The target is a DUF4160 domain-containing protein from the Terrabacteria group.

Target sequence: MPVLSVFFGIIVRMYHEQGGKHNMPHIHAEYSGKEVVVALDGTVLESEKEFPKNKLKLLVAWMEIHRDDLEANWKLLSSGEQFFRIDPLR

Starting minibinder: MSREEFLEEFEELYSLAKMMVEKLIEKGEFTEDALRSLVRFVYDSLVDMVDEFPESEEEREEFMEIAERFYKMMYNYIRRKYEEYLNQ

The predicted pose of the binder on its target:
């Protein structure tokens, strides 16, 4: 499963799931075994209850900074091409 | 425990602000409006933290004082980067 970035305990992954629940370009993120699904426009599509609100805010802000790169990666994955990693928060 | 989480949030916010500044510089978009928006983003984030983490009025006052110190530090950092950007 492609990992795009890891920062402050958040693991960001992108899958292209043809025929999945969500047609919008999106990422999956994990923190301490809890998952969220966030569209590239910042809309939270799914969130496990125990995913911390502060970590979600951090993730969404990071996604806003890197929206162009996330959209590019979505296109690459959709065409079966190699994606690239995105700079983590340091 | 709560205090540790509060302090970790400042580190996260600083990292975010640093990346935002780097992106503005990289794109050549570090305008006065961008400066104001970034400072406002930092301020609003700190207000949210002080509203969210304290479990008592005494703790809220303590966290408010800490947040004020971090705001000044972050404002000075952002302002310095803006001035450096203007001078190239």
């Amino acid at each position: 499963m492609p990992v795009l970035s890891v920062f402050f305990g958040i693991i960001v992954r992108m899958y292209h799931e043809q025929g999945g629940k969500h047609n919008m370009p999106h990422i999956h993120a994990e923190y301490s075994g809890k998952e969220v699904v966030v569209a590239l426009d910042g809309t939270v599509l799914e969130s496990e209850k125990e995913f911390p609100k502060n970590k979600l805010k951090l993730l969404v802000a990071w996604m806003e900074i890197h929206r162009d790169d996330l959209e590019a990666n979505w296109k690459l994955l959709s065409s079966g091409e190699q994606f690239f990693r995105i700079d983590p928060l340091r | 425990m709560s205090r540790e989480e509060f302090l970790e949030e400042f580190e996260e916010l600083y990292s975010l602000a640093k990346m935002m500044v780097e992106k503005l510089i990289e794109k050549g978009e570090f305008t006065e409006d961008a400066l104001r928006s970034l400072v406002r983003f930092v301020y609003d984030s700190l207000v949210d933290m002080v509203d969210e983490f304290p479990e008592s009025e005494e703790e809220r006052e303590e966290f408010m004082e800490i947040a004020e110190r971090f705001y000044k530090m972050m404002y000075n950092y952002i302002r310095r980067k803006y001035e450096e950007y203007l001078n190239q």

All structures and binding outcomes here are predictions from modeled complexes, not measurements.

Q: Say we engineer E8W/M19Y into the binder. Gain, loss, or no real change in predicted binding?

A: Loss. On the binder's first helix, M19 nestles against target I65, H66, D87 and L89, while binder E8 only grazes target K55. The mutant cannot be placed reliably, so its new contacts are unknown. A rigid tyrosine may fit less easily than flexible methionine, though the tryptophan could also contribute.

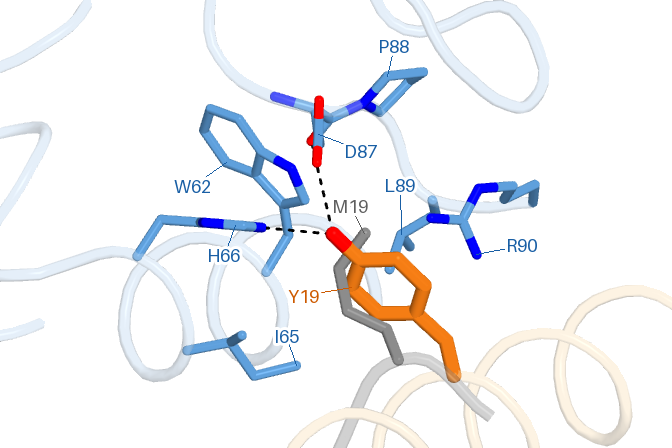
M19Y, with the old side chain gray, the new one orange, and target residues including I65, H66, D87 and L89 blue. Dashes in these pictures mark polar contacts in a single prediction; a bond that most other predictions lack is treated as absent in the text.

Q: Is the E11M/S15D/L16I/K27I mutant predicted to be the better binder?

A: No, it is predicted worse, with no dependable binding position. Binder S15 rests on target F8 and hydrogen-bonds to the backbone of target R90, and binder L16 meets target L58, A61 and L89. Adding charge and reshaping a side chain in this greasy area are likelier culprits than replacing binder E11 and K27, which hardly reach the target.

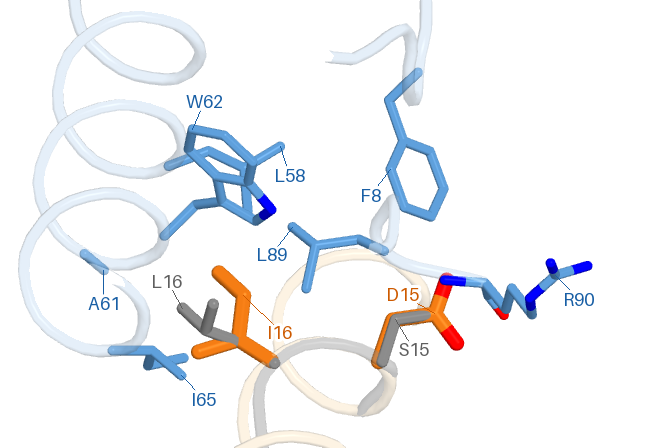
S15D and L16I overlaid on the parent's pose, with target F8, L58, A61, L89 and R90.

Q: Would the binder be expected to bind better or worse after E8Q/E9K/L16M/E52R?

A: Worse, and its placement is uncertain. The mutations replace binder E9, which hydrogen-bonds to target N54, and again alter binder L16. They also make the binder more positive, which may be unwelcome near target K55 and K57.

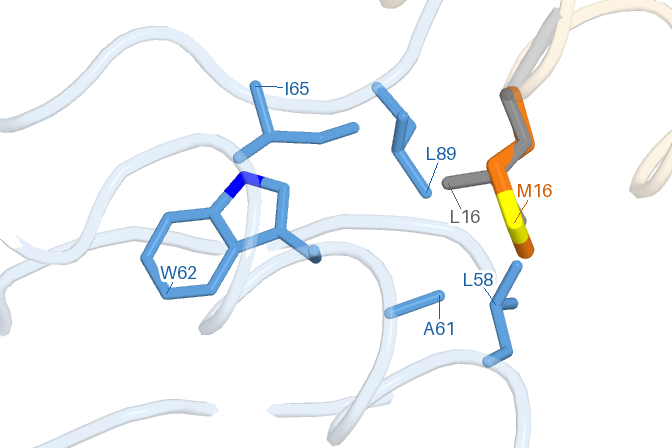
L16M overlaid on the parent's pose, with target L58, A61, W62, I65 and L89.

Q: Briefly: E12P/M20L and predicted binding?

A: It suffers, and no clear complex emerges. Binder E12 forms a salt bridge with target K55 and lies against target F8 and L58, while binder M20 touches target I65. Proline removes the charge and tends to break helices, making it a plausible cause, although M20L is not tested separately.

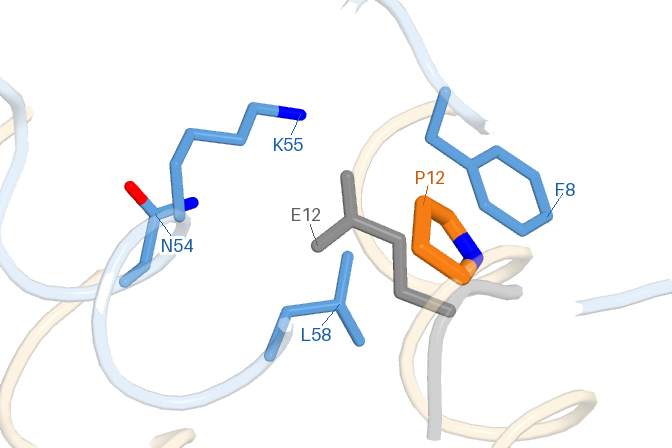
E12P with target F8, N54, K55 and L58.

Q: Suppose we introduce M20V/E52Y. Is the prediction a gain, a loss, or no real change?

A: A loss, without a trustworthy pose. Binder E52 has no consistent partner here, so suspicion falls on position 20. Valine is shorter than methionine and less comfortable in a helix, and it may fail to reach target I65.

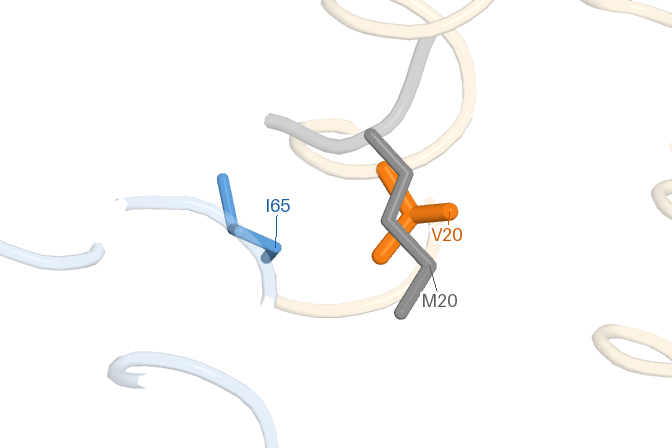
M20V with target I65.

Q: Is E8K/E11Q predicted to improve on the parent sequence?

A: No, it is predicted worse, and its docking is unresolved. Binder E8 and E11 only brush target K55 and F8, respectively, so the contacts explain little. Losing negative charge near a target lysine is one possibility.

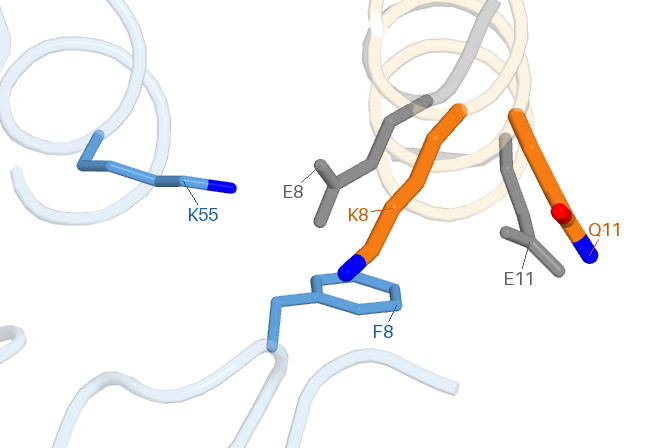
E8K and E11Q with target F8 and K55.

Q: Would S15D/L16I alone make modeled binding better or worse?

A: Worse, again with no reliable placement, so this pair hurts even without E11M and K27I. Aspartate may sit poorly beside target F8, and isoleucine's branch near the backbone may spoil the fit against target L58, A61 and L89. Either could be responsible. The starting design remains the parent sequence.

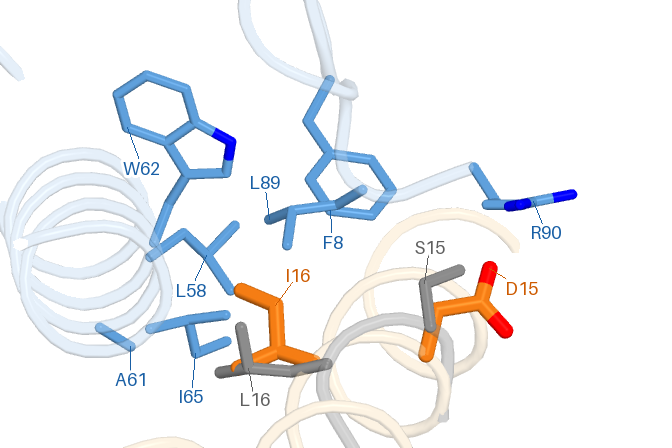
S15D and L16I with target F8, L58, A61, L89 and R90.

Q: In short, what does D48G/R69E do to predicted binding?

A: It improves it greatly, and this becomes the parent sequence. On the binder's second helix, D48 gives up a salt bridge with target K57, and the glycine merely skims target N54. Elsewhere, binder L13 gains contact with target F8 and binder E52 gains a hydrogen bond to target Y31, while binder M19 loses target H66.

The binder appears to settle differently, which may be worth more than the salt bridge. Position 69, on its third helix, has no lasting target contact before or after, but neither mutation can take sole credit.

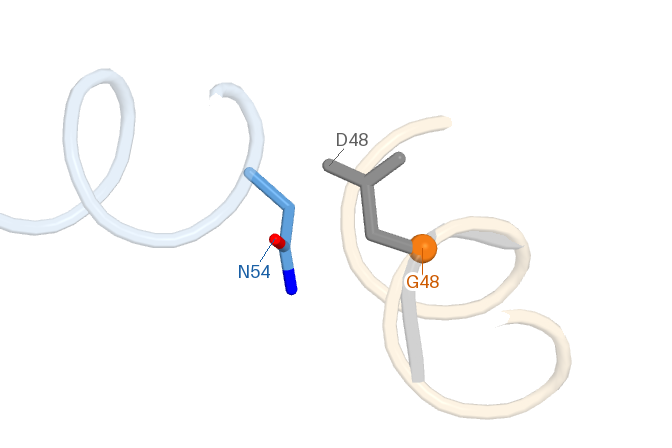
D48G with target N54, the old binder overlaid on the new pose.

Q: Say we build L16K/F41Y into this parent. Predicted gain, loss, or no real change?

A: A large loss, with no credible pose. Binder L16 now sits against target F8 and L89, and binder F41 against target L58 and A61. These partners are all nonpolar, so burying a charge or a hydroxyl among them is probably costly.

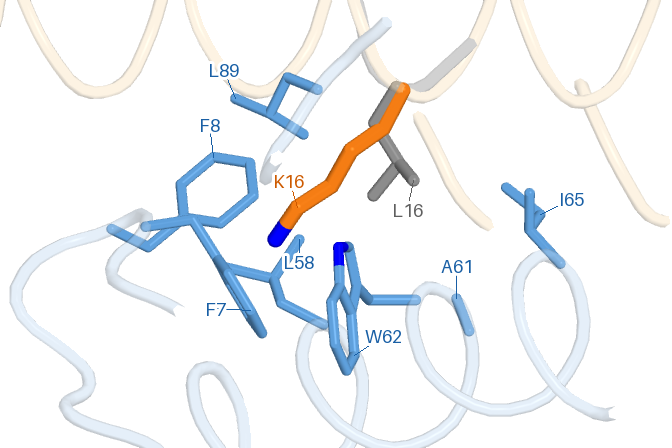
L16K overlaid on the parent's pose, with target F8, L58, W62, I65 and L89.

Q: Is E22D/E26S/G48D/P54A predicted to be the better binder?

A: No, it is predicted comparable, and the parent sequence stays. The restored binder D48 leans on target N54, and binder M49 picks up target F8. The other mutated positions remain off the interface. Glycine at 48 therefore seems dispensable, at least alongside these changes.

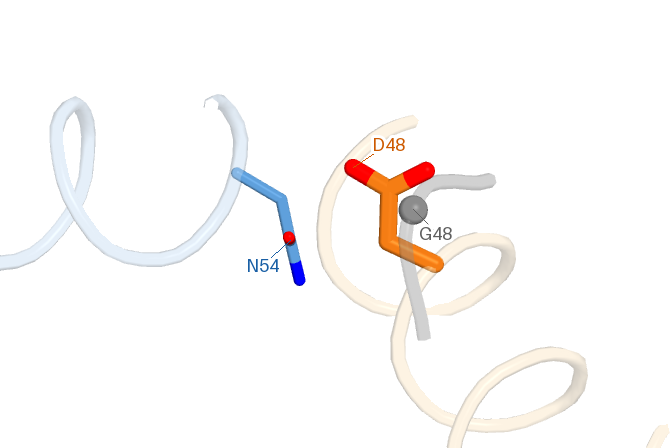
G48D with target N54.

Q: Should we expect better or worse binding after E12R/L13F/G48S/E52G?

A: Far worse, and the complex is poorly defined. In the parent sequence, binder E12 hydrogen-bonds to the backbone of target F8, binder L13 touches that same residue, and binder E52 hydrogen-bonds to target Y31. Reversing a charge, adding bulk and removing a side chain could disrupt all of these together.

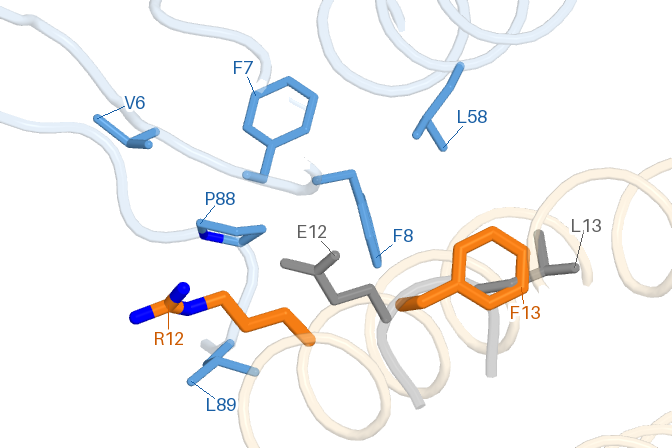
E12R and L13F with target F7, F8, L58 and L89.

Q: Briefly: E9F/G48A and modeled binding?

A: It is badly impaired, leaving the binder's position in doubt. Binder E9 lies along target F8 and makes a salt bridge with target K55, which phenylalanine cannot do. Since position 48 has accepted aspartate in another mutant, E9F looks the likelier cause.

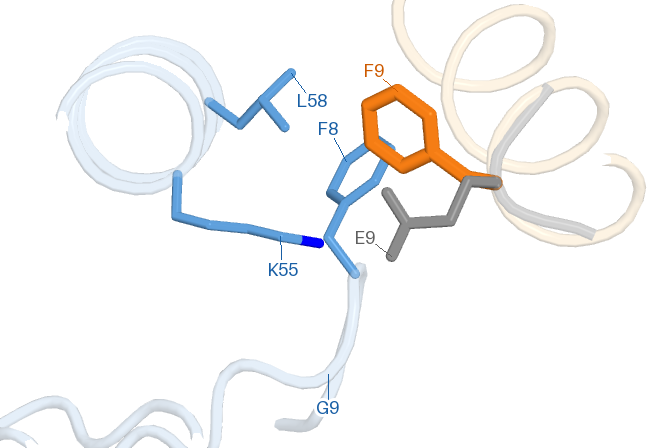
E9F overlaid on the parent's pose, with target F8, G9, K55 and L58.

Q: Say we make E8K/P54A. Gain, loss, or no real change in computed binding?

A: Gain, and both mutations carry forward. Neither binder position 8 nor loop position 54 holds a target contact, before or after, but binder M49 now reaches target F8. That contact also appears in the earlier, comparable mutant containing P54A, so it may reflect the loop change without fully explaining the gain. E8K, meanwhile, fares differently here than with E11Q in the starting design.

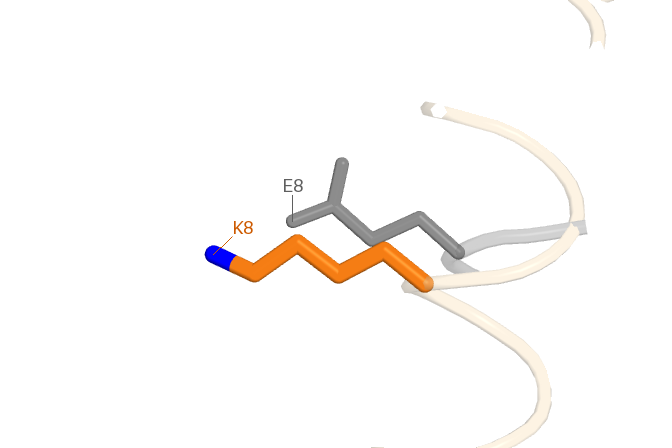
E8K, with no target residue close enough to draw.

Q: Is Y14F/R40K predicted to bind better than this new parent sequence?

A: No, about the same, so it is not kept. Both are conservative swaps at binder positions that make no persistent target contact in either form.

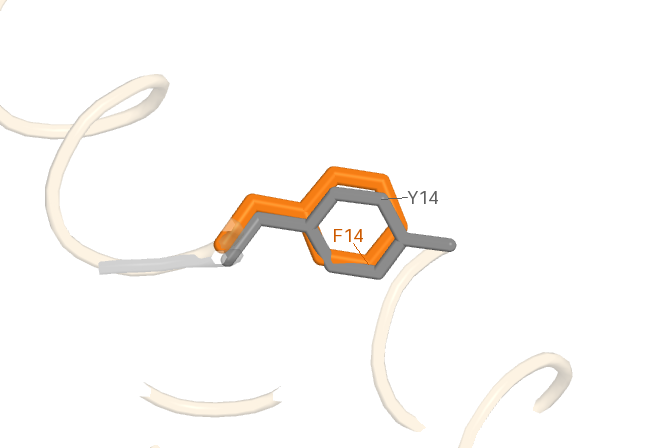
Y14F, with no target residue within drawing range.

Q: Would predicted binding be better or worse after E5M/F6V/E22D/Y43R?

A: Better, and this becomes the parent sequence. None of these positions engages the target steadily, before or after, yet the interface shifts. Binder M19 regains target H66 and binder M49 adds target L58, while binder L13 eases off target F8 and binder L16 leaves target A61. A subtle adjustment of the helices could explain this, but the contacts single out no mutation.

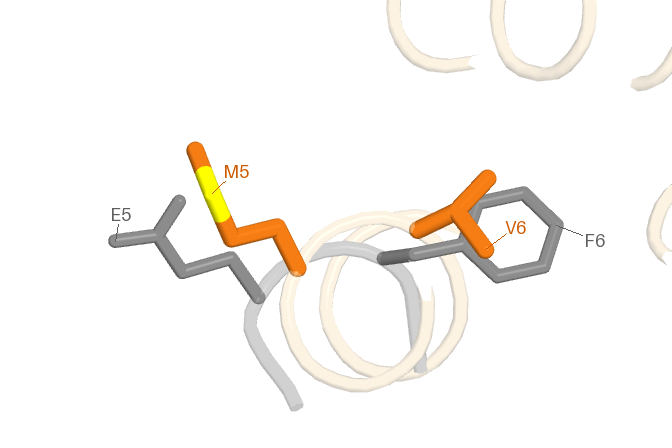
E5M and F6V, with no target residue near enough to show.

Q: In brief, what is K23Y/M49D predicted to do to binding?

A: Impair it severely. Binder Y23 keeps the lysine's contact with target I65 and adds target E64. At binder position 49, however, aspartate loses methionine's hold on target F8 and L58 and only grazes target N54 and K55. The lost hydrophobic packing probably outweighs anything the tyrosine offers.

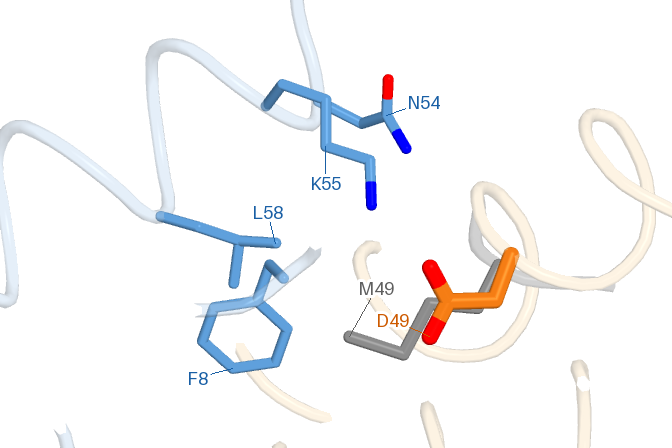
M49D with target F8, N54, K55 and L58.

Q: Suppose we engineer in E9I/S15T/L16I/M20V. Predicted gain, loss, or no real change?

A: A large loss, with no settled pose. Binder position 9 can no longer form its salt bridge with target K55. Also at stake are binder S15 against target L89, binder L16 against target F8, W62 and I65, and binder M20 against target A61 and I65. Every replacement branches next to the backbone, which may both destabilize the first helix and distort its binding face.

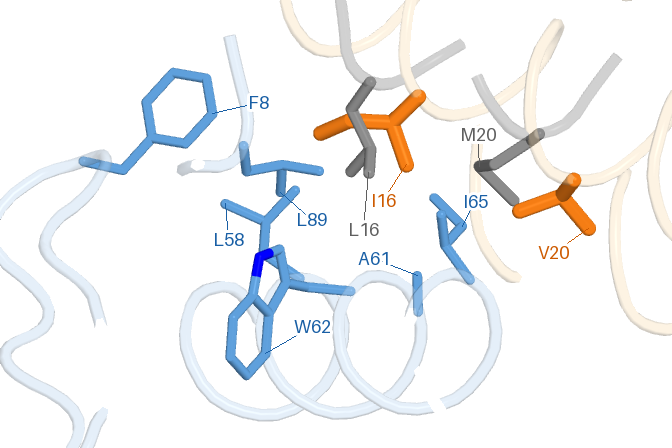
L16I and M20V with target F8, A61, W62, I65 and L89.

Q: Is L13R/M19Y/K23L/E52V predicted to be the better binder?

A: No, it is predicted far worse and cannot be docked with confidence. Binder M19 fits among target I65, H66, L89 and R90, and binder K23 also meets target I65. Tyrosine may crowd that patch, while arginine at binder position 13 brings charge near target F8 and L58. Valine also cannot reproduce binder E52's hydrogen bond to target Y31 or its salt bridge with target K55. The parent sequence stands.

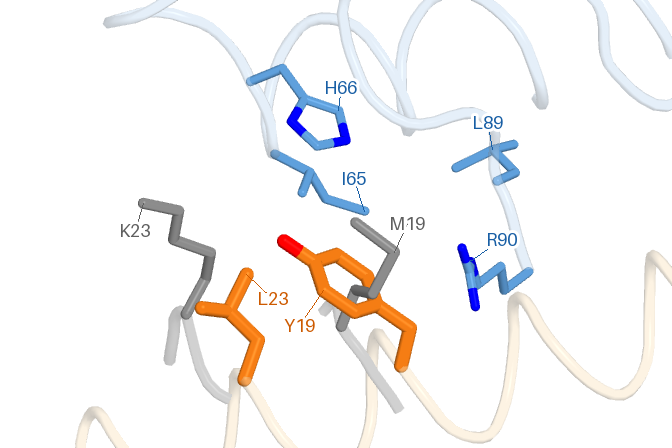
M19Y and K23L with target I65, H66, L89 and R90.

The best design overall carries E5M/F6V/E8K/E22D/Y43R/D48G/P54A/R69E. It has a confidently modeled interface and is predicted to bind far better than the starting design.

Final sequence: MSREMVLKEFEELYSLAKMMVDKLIEKGEFTEDALRSLVRFVRDSLVGMVDEFAESEEEREEFMEIAEEFYKMMYNYIRRKYEEYLNQ

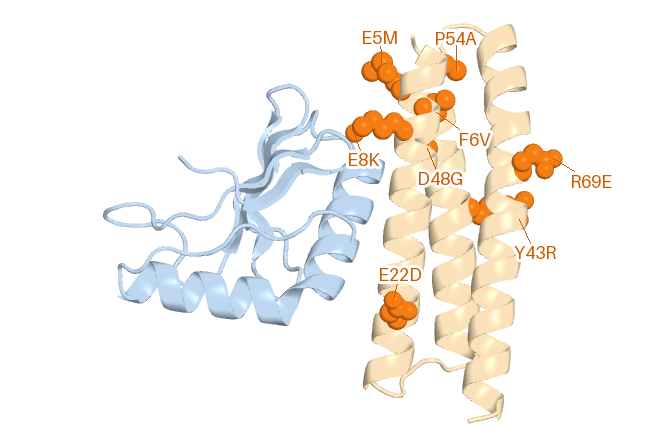
The final complex, with the target pale blue, the binder pale orange, and side chains that differ from the start as orange spheres.

For this target, the predictions favor a binder that covers the hydrophobic surface formed by target F8, L58, A61, W62, I65 and L89. The binder's first helix supplies leucine at 16 and flexible methionines at 19 and 20, flanked by small S15 and long K23. Its second helix adds aromatic F41 and nonpolar M49. Around this core, binder glutamates provide the polar contacts: E9 with target K55, E12 with the backbone of target F8, and E52 with target Y31 and K55.

The predictions disfavor mutants that put charge into the core, place proline or beta-branched residues along the first helix's binding face, swap binder M19 for tyrosine, or remove those glutamates, though each lesson is inferred from combined mutations. They favor keeping these contact residues intact and varying the rim and the positions away from the target, where changes may help the same side chains sit better.